The target is a histidine-specific methyltransferase SAM-dependent domain-containing protein from Fusarium oxysporum.

Target sequence: MDMPGEKVGISCSSTLTNFEPEKVLQILRDWSQVVDRLILGQHEPMREKELESSYHTPEFTEFMRGGWDKANELLGWKEFDDTRWTLKCKTTASPQCHKFHCTPLAQPRTEFSWFACYKYTMSEFQRIIQSSGWSVSKCYRDEKTRMSMYNIIPAQKTDAGSLEGTPLARHV

Starting minibinder: MEEILEELLPELLEEVLRRYPGSDDESKIEAIMRELLFFAKGVPPSFFDRFSPTFVAPLHKGNWHIFVVDSL

Backbone model:
Amino acid sequence: MDMPGEKVGISCSSTLTNFEPEKVLQILRDWSQVVDRLILGQHEPMREKELESSYHTPEFTEFMRGGWDKANELLGWKEFDDTRWTLKCKTTASPQCHKFHCTPLAQPRTEFSWFACYKYTMSEFQRIIQSSGWSVSKCYRDEKTRMSMYNIIPAQKTDAGSLEGTPLARHV
Amino acid sequence: MEEILEELLPELLEEVLRRYPGSDDESKIEAIMRELLFFAKGVPPSFFDRFSPTFVAPLHKGNWHIFVVDSL
């Protein structure tokens, strides 16, 4: 049972944008069944140097190793460690994405997708939001951190807001 | 450190909402958005790729509960 009154979902993490656009759309549609409003935080594209300094920290390395530990726990034996595997990172553009892969040392051309961090421009992210049946009510941006916060409401509640040509909302 | 920050963020959002008991819902939402942007200045961007609960808060008349909701 939901709490009375307007329900506001708050996602201050980029976990939503660890996924490609089609998955982000589906997640946003799922949330539209649960909350009346979403507050989303999302980092915009950064220069490569800034991205690398964010992902080459002891804290992020520990996070990635924790993922290996969890995978080993699920497998029931220690498969993932530095004696057999290495983590590699590739950066792509449009949308910007920092993609991590696990590669066996014995087969260095084999890559398994592990983790991805998408950084959408404001226009890219707004397009995803609007395609999902949400509308952006307000957006605040911090230039120094390159983080934007979006206040979004269901598209039915904004009769004026849509911009890039009103998509026909089809929820079948 | 991240575990401490993850635990503190719901309490921070509750404090923001408590400080604005007479404000309308839009003003409370703007306060939350500004506080989250301020919090982001204190952590590297990769923190948000690792930190993963989504919160749901009812904003009706100053009564609110923040829920930690697992990401999908």
């Amino acid at each position: 049972m939901d709490m009375p009154g307007e329900k506001v979902g708050i996602s201050c993490s980029s976990t939503l944008t660890n996924f490609e656009p089609e998955k982000v759309l589906q997640i946003l549609r799922d949330w539209s069944q649960v909350v009346d409003r979403l507050i989303l935080g999302q980092h915009e594209p950064m220069r490569e140097k800034e991205l690398e300094s964010s992902y080459h920290t002891p804290e992020f390395t520990e996070f990635m190793r924790g993922g290996w530990d969890k995978a080993n726990e699920l497998l029931g034996w220690k498969e993932f460690d530095d004696t057999r595997w290495t983590l590699k990172c590739k950066t792509t553009a449009s949308p910007q994405c920092h993609k991590f892969h696990c590669t066996p040392l014995a087969q260095p051309r084999t890559e398994f997708s592990w983790f991805a961090c998408y950084k959408y421009t404001m226009s890219e992210f707004q397009r995803i939001i609007q395609s999902s049946g949400w509308s952006v009510s307000k957006c605040y941006r911090d230039e120094k951190t390159r983080m934007s916060m979006y206040n979004i409401i269901p598209a039915q509640k904004t009769d004026a807001g849509s911009l890039e040509g009103t998509p026909l909302a089809r929820h079948v | 450190m991240e575990e401490i920050l993850e635990e503190l963020l719901p309490e921070l959002l509750e404090e923001v909402l408590r400080r604005y008991p007479g404000s309308d819902d839009e003003s409370k939402i703007e306060a939350i958005m500004r506080e989250l942007l301020f919090f982001a200045k204190g952590v590297p961007p990769s923190f948000f790729d690792r930190f993963s609960p989504t919160f749901v808060a009812p904003l009706h008349k100053g009564n609110w509960h923040i829920f930690v909701v697992d990401s999908l």

All structures and binding outcomes here are computed predictions, not measurements.

Trial 1 replaces I with S at position 29, in the binder's second helix, where isoleucine rests against the target's R37, I39 and N151. The S29 variant is a drop: it is predicted to bind worse than the starting design, our baseline. It finds no reliable pose, probably because small, polar serine cannot cover the same surface.

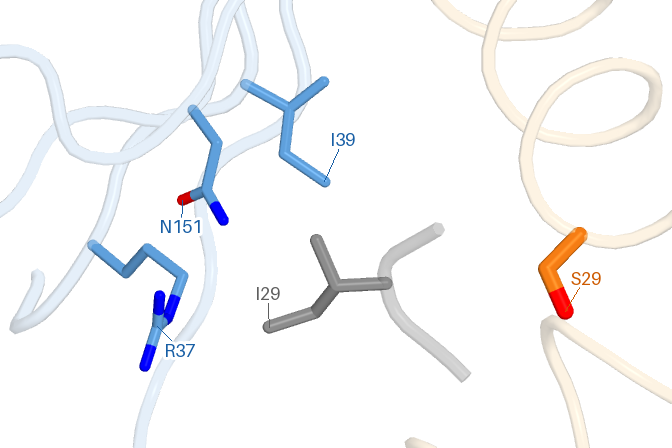
I to S at position 29, overlaid on the earlier pose near target R37, I39 and N151, with the old side chain gray, the new orange and the target blue. The close-ups each come from a single predicted structure, whose polar contacts are dashed; some don't hold up in repeat predictions, and the text doesn't count them.

Trial 2 changes L to I at position 36, R to M at 50 and F to Y at 51. Binder L36 touches target C12 and M149, R50 lies against F60 and F63, and F51 meets C12 and S13. With these replacements, binding drops, per the model. The pose is uncertain, and no single replacement can be blamed.

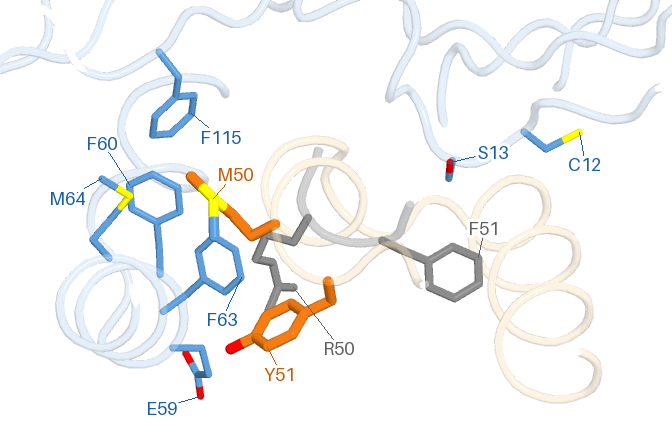
R to M at 50 and F to Y at 51, near target C12, S13, F60 and F63.

Trial 3 tries D to P at position 49, S to H at 52 and F to Y at 67. Binder D49 hydrogen-bonds to target Y55 and pairs with K119, S52 grazes S13 and T15, and F67 touches M3. Calculations indicate that the set disfavors complex formation. No clear pose emerges. Proline may be responsible, since it removes the charge and can distort the third helix.

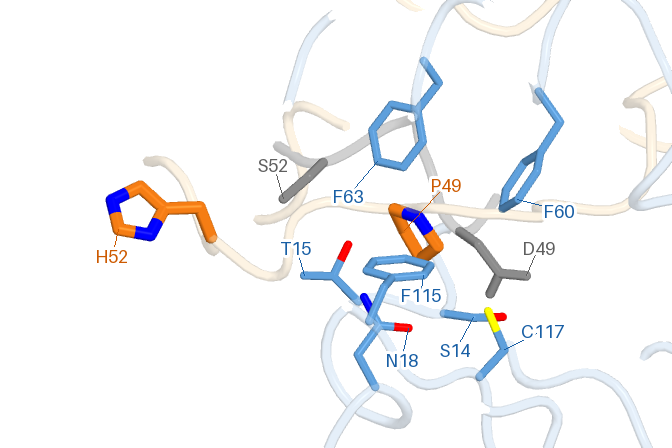
D to P at 49 and S to H at 52, overlaid on the earlier pose near target S14, T15 and N18.

Trial 4 combines L to R at position 9 with V to T at 56. Binder L9, in the first helix, contacts target C12, while V56, in the first strand, contacts W31 and V35. The pair likely disfavors complex formation. The binder's placement becomes unclear, perhaps because both replacements put polar groups against nonpolar surface.

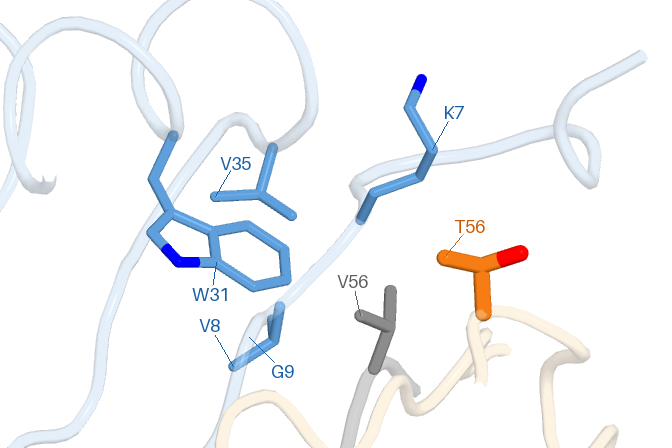
V to T at 56, overlaid on the earlier pose near target W31 and V35.

Trial 5 swaps P to H at position 45 and L to N at 72. Binder P45 nestles against target H43, M46 and S54, and the terminal L72 touches I27. Of baseline and variant, the better predicted binder is the baseline. The variant has no dependable pose. Histidine may be too bulky, or asparagine too polar.

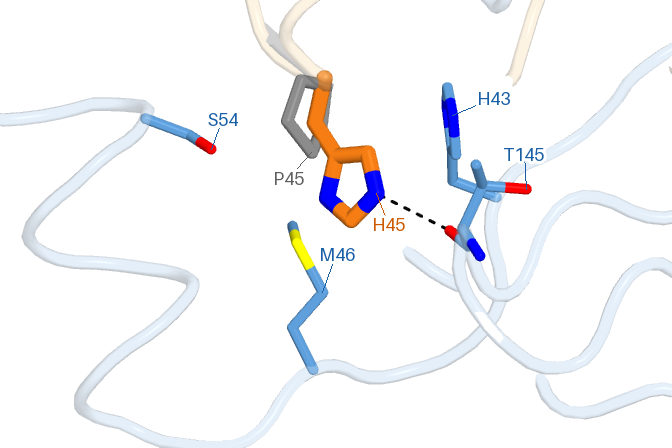
P to H at 45, near target H43, M46 and S54.

Trial 6 makes K to E at position 41 and V to E at 56. Binder K41, in the second helix, forms a salt bridge with target D142 and touches T145, while V56 sits on W31 and V35. In predicted binding, this is a step backward. The model cannot place the variant confidently. Plausibly, D142 repels one glutamate and the hydrophobic patch suits the other poorly.

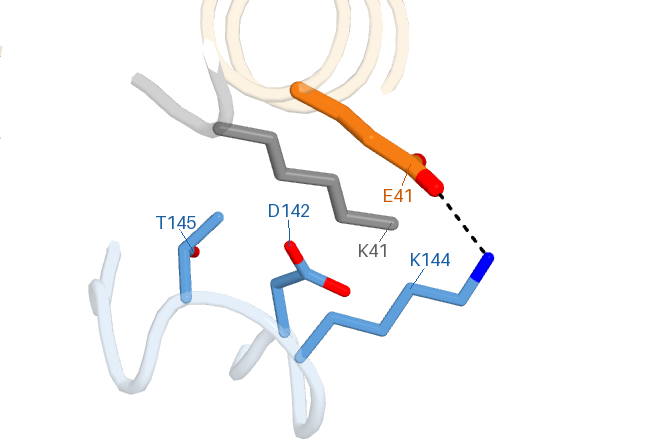
K to E at 41, near target D142, K144 and T145.

Trial 7 changes only K to R at position 41, the binder lysine paired with target D142. The R41 variant is a keeper, predicted to bind better, and becomes the baseline. Arginine retains the salt bridge and T145 contact and also reaches target K144, though binder V56 leaves target W31. Its broad, positively charged tip may fit this site better than lysine's.

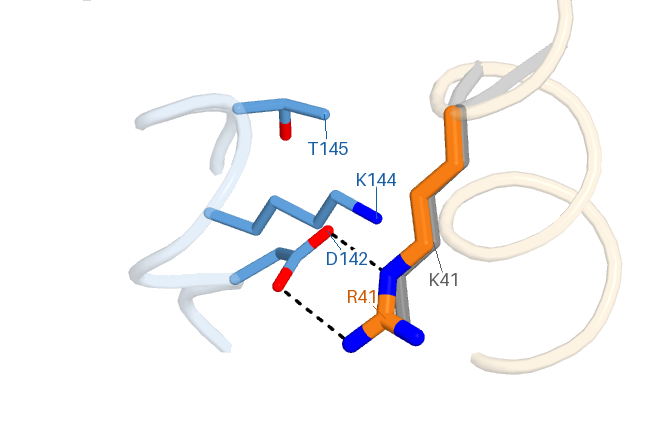
K to R at 41, near target D142, K144 and T145.

Trial 8 tries S to H at position 46, H to R at 60 and F to Y at 67. Binder S46 hydrogen-bonds to target S54's backbone and H60 touches M3. In this baseline's pose, F67 touches target K7 and pairs backbones with V8 and I10. Modeled binding holds steady, so the baseline stays. Binder H46 still meets target S54, Y55 and F60 but lacks the hydrogen bond, R60 has no lasting partner, and Y67 moves to M3. The contacts do not explain why these losses cost so little.

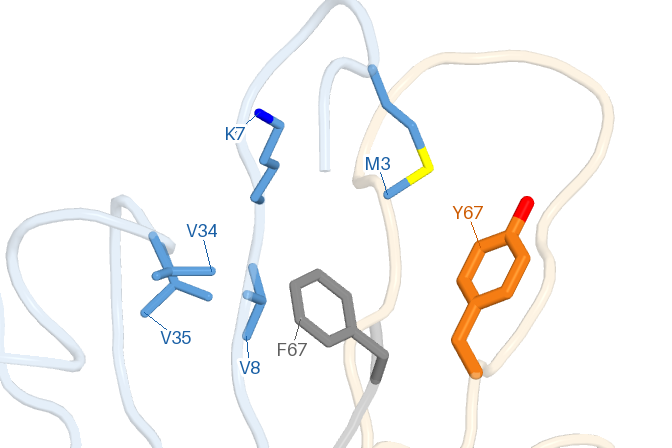
F to Y at 67, near target M3, K7 and V8.

Trial 9 combines R to A at position 34, F to P at 48 and F to Y at 67. Binder R34 hydrogen-bonds to target Y140, and F67 lies along K7 and V8. Binder F48 contacts target C12, S13, H43 and M147 and pairs backbones with S14. Calculations indicate that the trio strongly disfavors complex formation. No convincing pose remains. Tyrosine was tolerated in trial 8, so suspicion falls on the other two, especially proline, which has neither an aromatic ring nor a backbone NH.

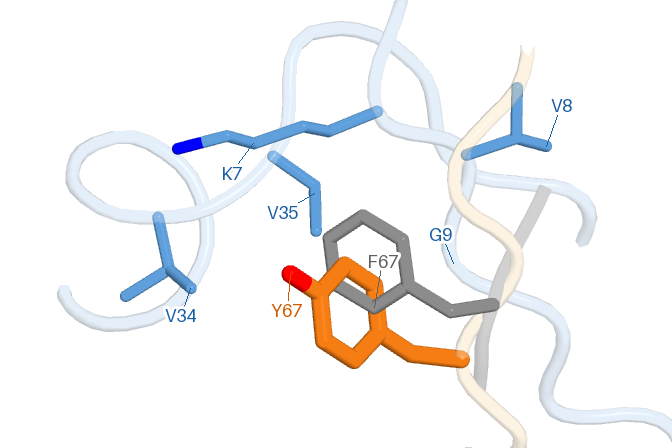
F to Y at 67, near target K7, V8 and V35.

Trial 10 makes E to F at position 30 and L to A at 36. Binder E30 pairs with target K138 and hydrogen-bonds to Y140, while L36 covers C12 and M149. These replacements likely disfavor complex formation by a wide margin. The pose is unresolved. Phenylalanine cannot supply the charge or hydrogen bond, and alanine may leave a gap.

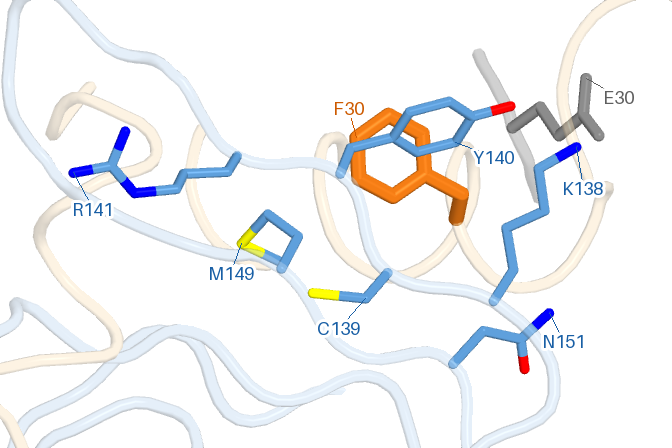
E to F at 30, overlaid on the earlier pose near target K138 and Y140.

Trial 11 changes E to Q at position 26 and D to Q at 70. Binder E26 forms a salt bridge with target R37, and D70 only brushes T15. Of the two designs, the baseline is by far the better predicted binder. The variant lacks a trustworthy pose. The lost salt bridge may matter, though two negative charges disappear together.

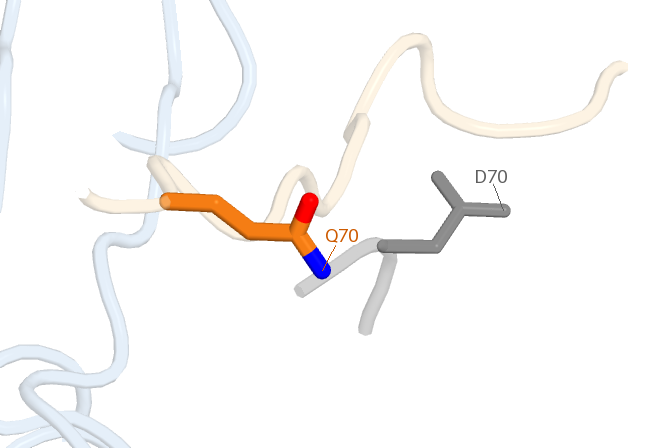
D to Q at 70, overlaid on the earlier pose, with no target residue close enough to draw.

Trial 12 swaps P to I at position 53 and T to N at 54, in the binder's first strand. Neither residue touches the target consistently in the baseline. In predicted binding, the pair is an improvement, and both carry forward. Binder N54 hydrogen-bonds to target S11, while I53 makes no stable contact. The pose shifts, so that binder F55 and A57 pair backbones with target I10 and V8, as in the starting design. Replacing proline with strand-friendly isoleucine may help that pairing, but the two effects cannot be separated.

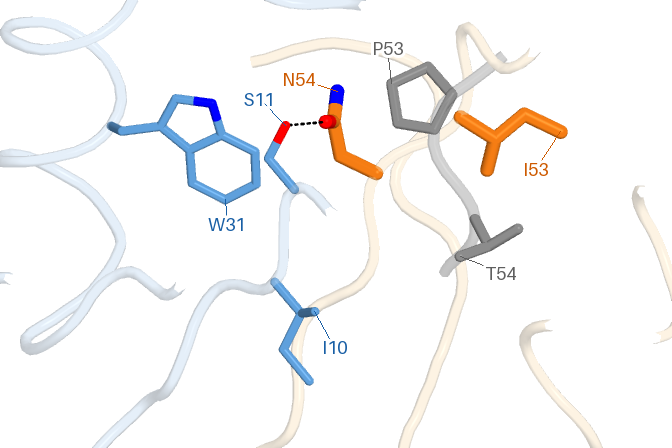
P to I at 53 and T to N at 54, with the old binder overlaid on the new pose near target I10, S11 and W31.

Trial 13 tries E to D at position 30, P to A at 45 and A to I at 57. Binder E30 now hydrogen-bonds to target Y140, P45 touches H43, M46 and S54, and A57 pairs with V8's backbone. This variant is a keeper, expected to bind better, and all three join the baseline. Binder D30 keeps the hydrogen bond and makes a salt bridge with target K138, A45 still fits against H43 and M46, and I57 adds contact with I10. The charge pairing and added hydrophobic surface may both contribute.

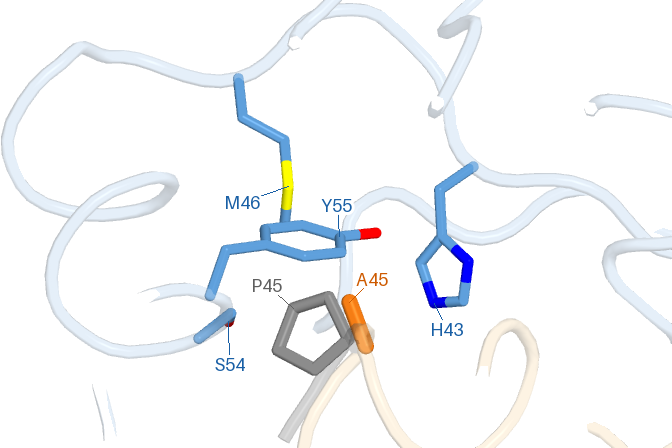
P to A at 45, near target H43, M46 and S54.

Trial 14 makes S to E at position 52 and P to E at 58. Binder S52 skims target S13 and T15, and P58 skims E6 and K7. Binding rises, per the model, and both replacements stay. Binder E52 settles against target S13 and T15, E58 meets G5, and nearby H60 gains a hydrogen bond to M3's backbone. Neither glutamate forms a salt bridge, so closer packing or a proline-free strand is the likelier explanation.

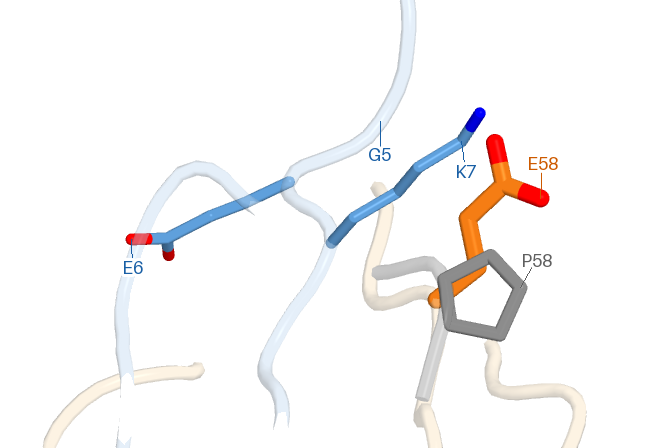
P to E at 58, near target G5, E6 and K7.

Trial 15 changes L to D at position 59, where the binder's backbone pairs with target E6. Calculations indicate that this disfavors complex formation. Binder D59 pairs with target G5 instead, and a new salt bridge from binder E58 to target K7 does not compensate. Aspartate is a poor strand former and brings negative charge near E6, either of which could disturb the pairing.

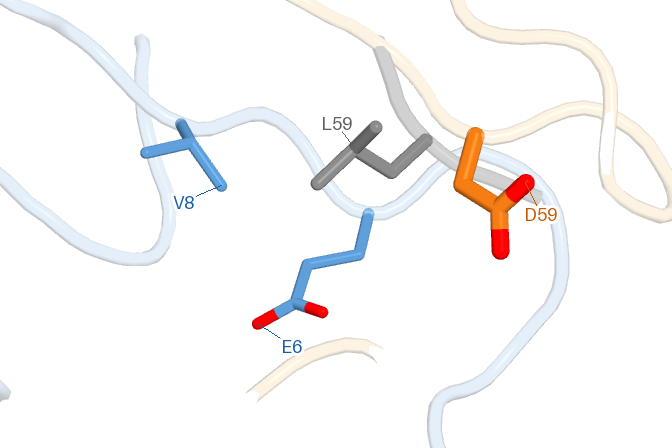
L to D at 59, near target E6 and V8.

Trial 16 combines E to S at position 26, I to D at 29 and S to M at 46. Binder E26 now has no regular partner, I29 lies on target R37 and I39, and S46 hydrogen-bonds to S54 and touches Y55 and F60. The set likely disfavors complex formation. Binder S26 bonds to target K138 and D29 to R37 and N151, but M46 retains only F60. The new polar contacts may not repay the loss of isoleucine's hydrophobic surface and serine's hydrogen bonds.

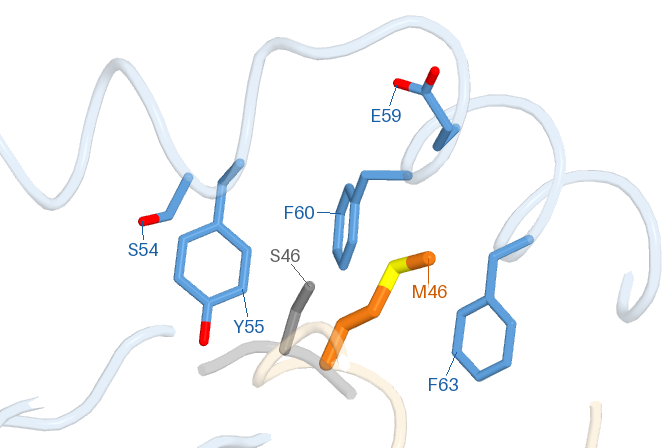
S to M at 46, near target S54, Y55 and F60.

Trial 17 replaces K with R at position 61, a binder loop residue that forms a salt bridge with target D2. Neither design is the better predicted binder, so the baseline stays. Arginine makes the same bridge, suggesting that either positive side chain serves here.

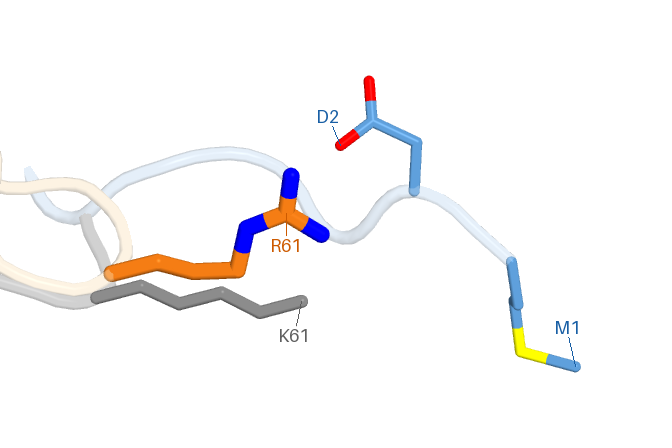
K to R at 61, near target M1 and D2.

The best design is the trial 14 variant, predicted to bind far better than the start. It carries D30, R41, A45, E52, I53, N54, I57 and E58.

Final sequence: MEEILEELLPELLEEVLRRYPGSDDESKIDAIMRELLFFARGVPASFFDRFEINFVIELHKGNWHIFVVDSL

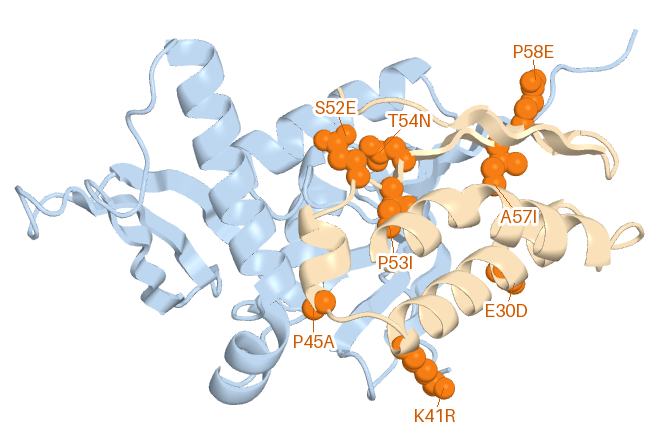
The final complex, with the target pale blue, the binder pale orange and changed side chains as orange spheres.

The predictions favor a binder that grips this target with two helices and a strand, though many preferences rest on replacements tried together. The second helix needs hydrophobic I29, M33, L36 and L37 against the target surface around I39, Y140 and M149. Beside them, it favors an acid at 30 for target K138 and arginine at 41 for D142.

In the third helix, the predictions favor small residues at 45 and 46, aromatic F48 against target C12, H43 and M147, acidic D49 for Y55 and K119, and R50 across F60 and F63.

The strand at binder positions 53 to 59 pairs backbones with target E6 to C12. It does best without prolines, with N54 bonding to target S11 and hydrophobic residues at 55, 56, 57 and 59. Avoid aspartate at 59, polar residues at 29 or 56, a negative charge at 41 and proline at 48 or 49.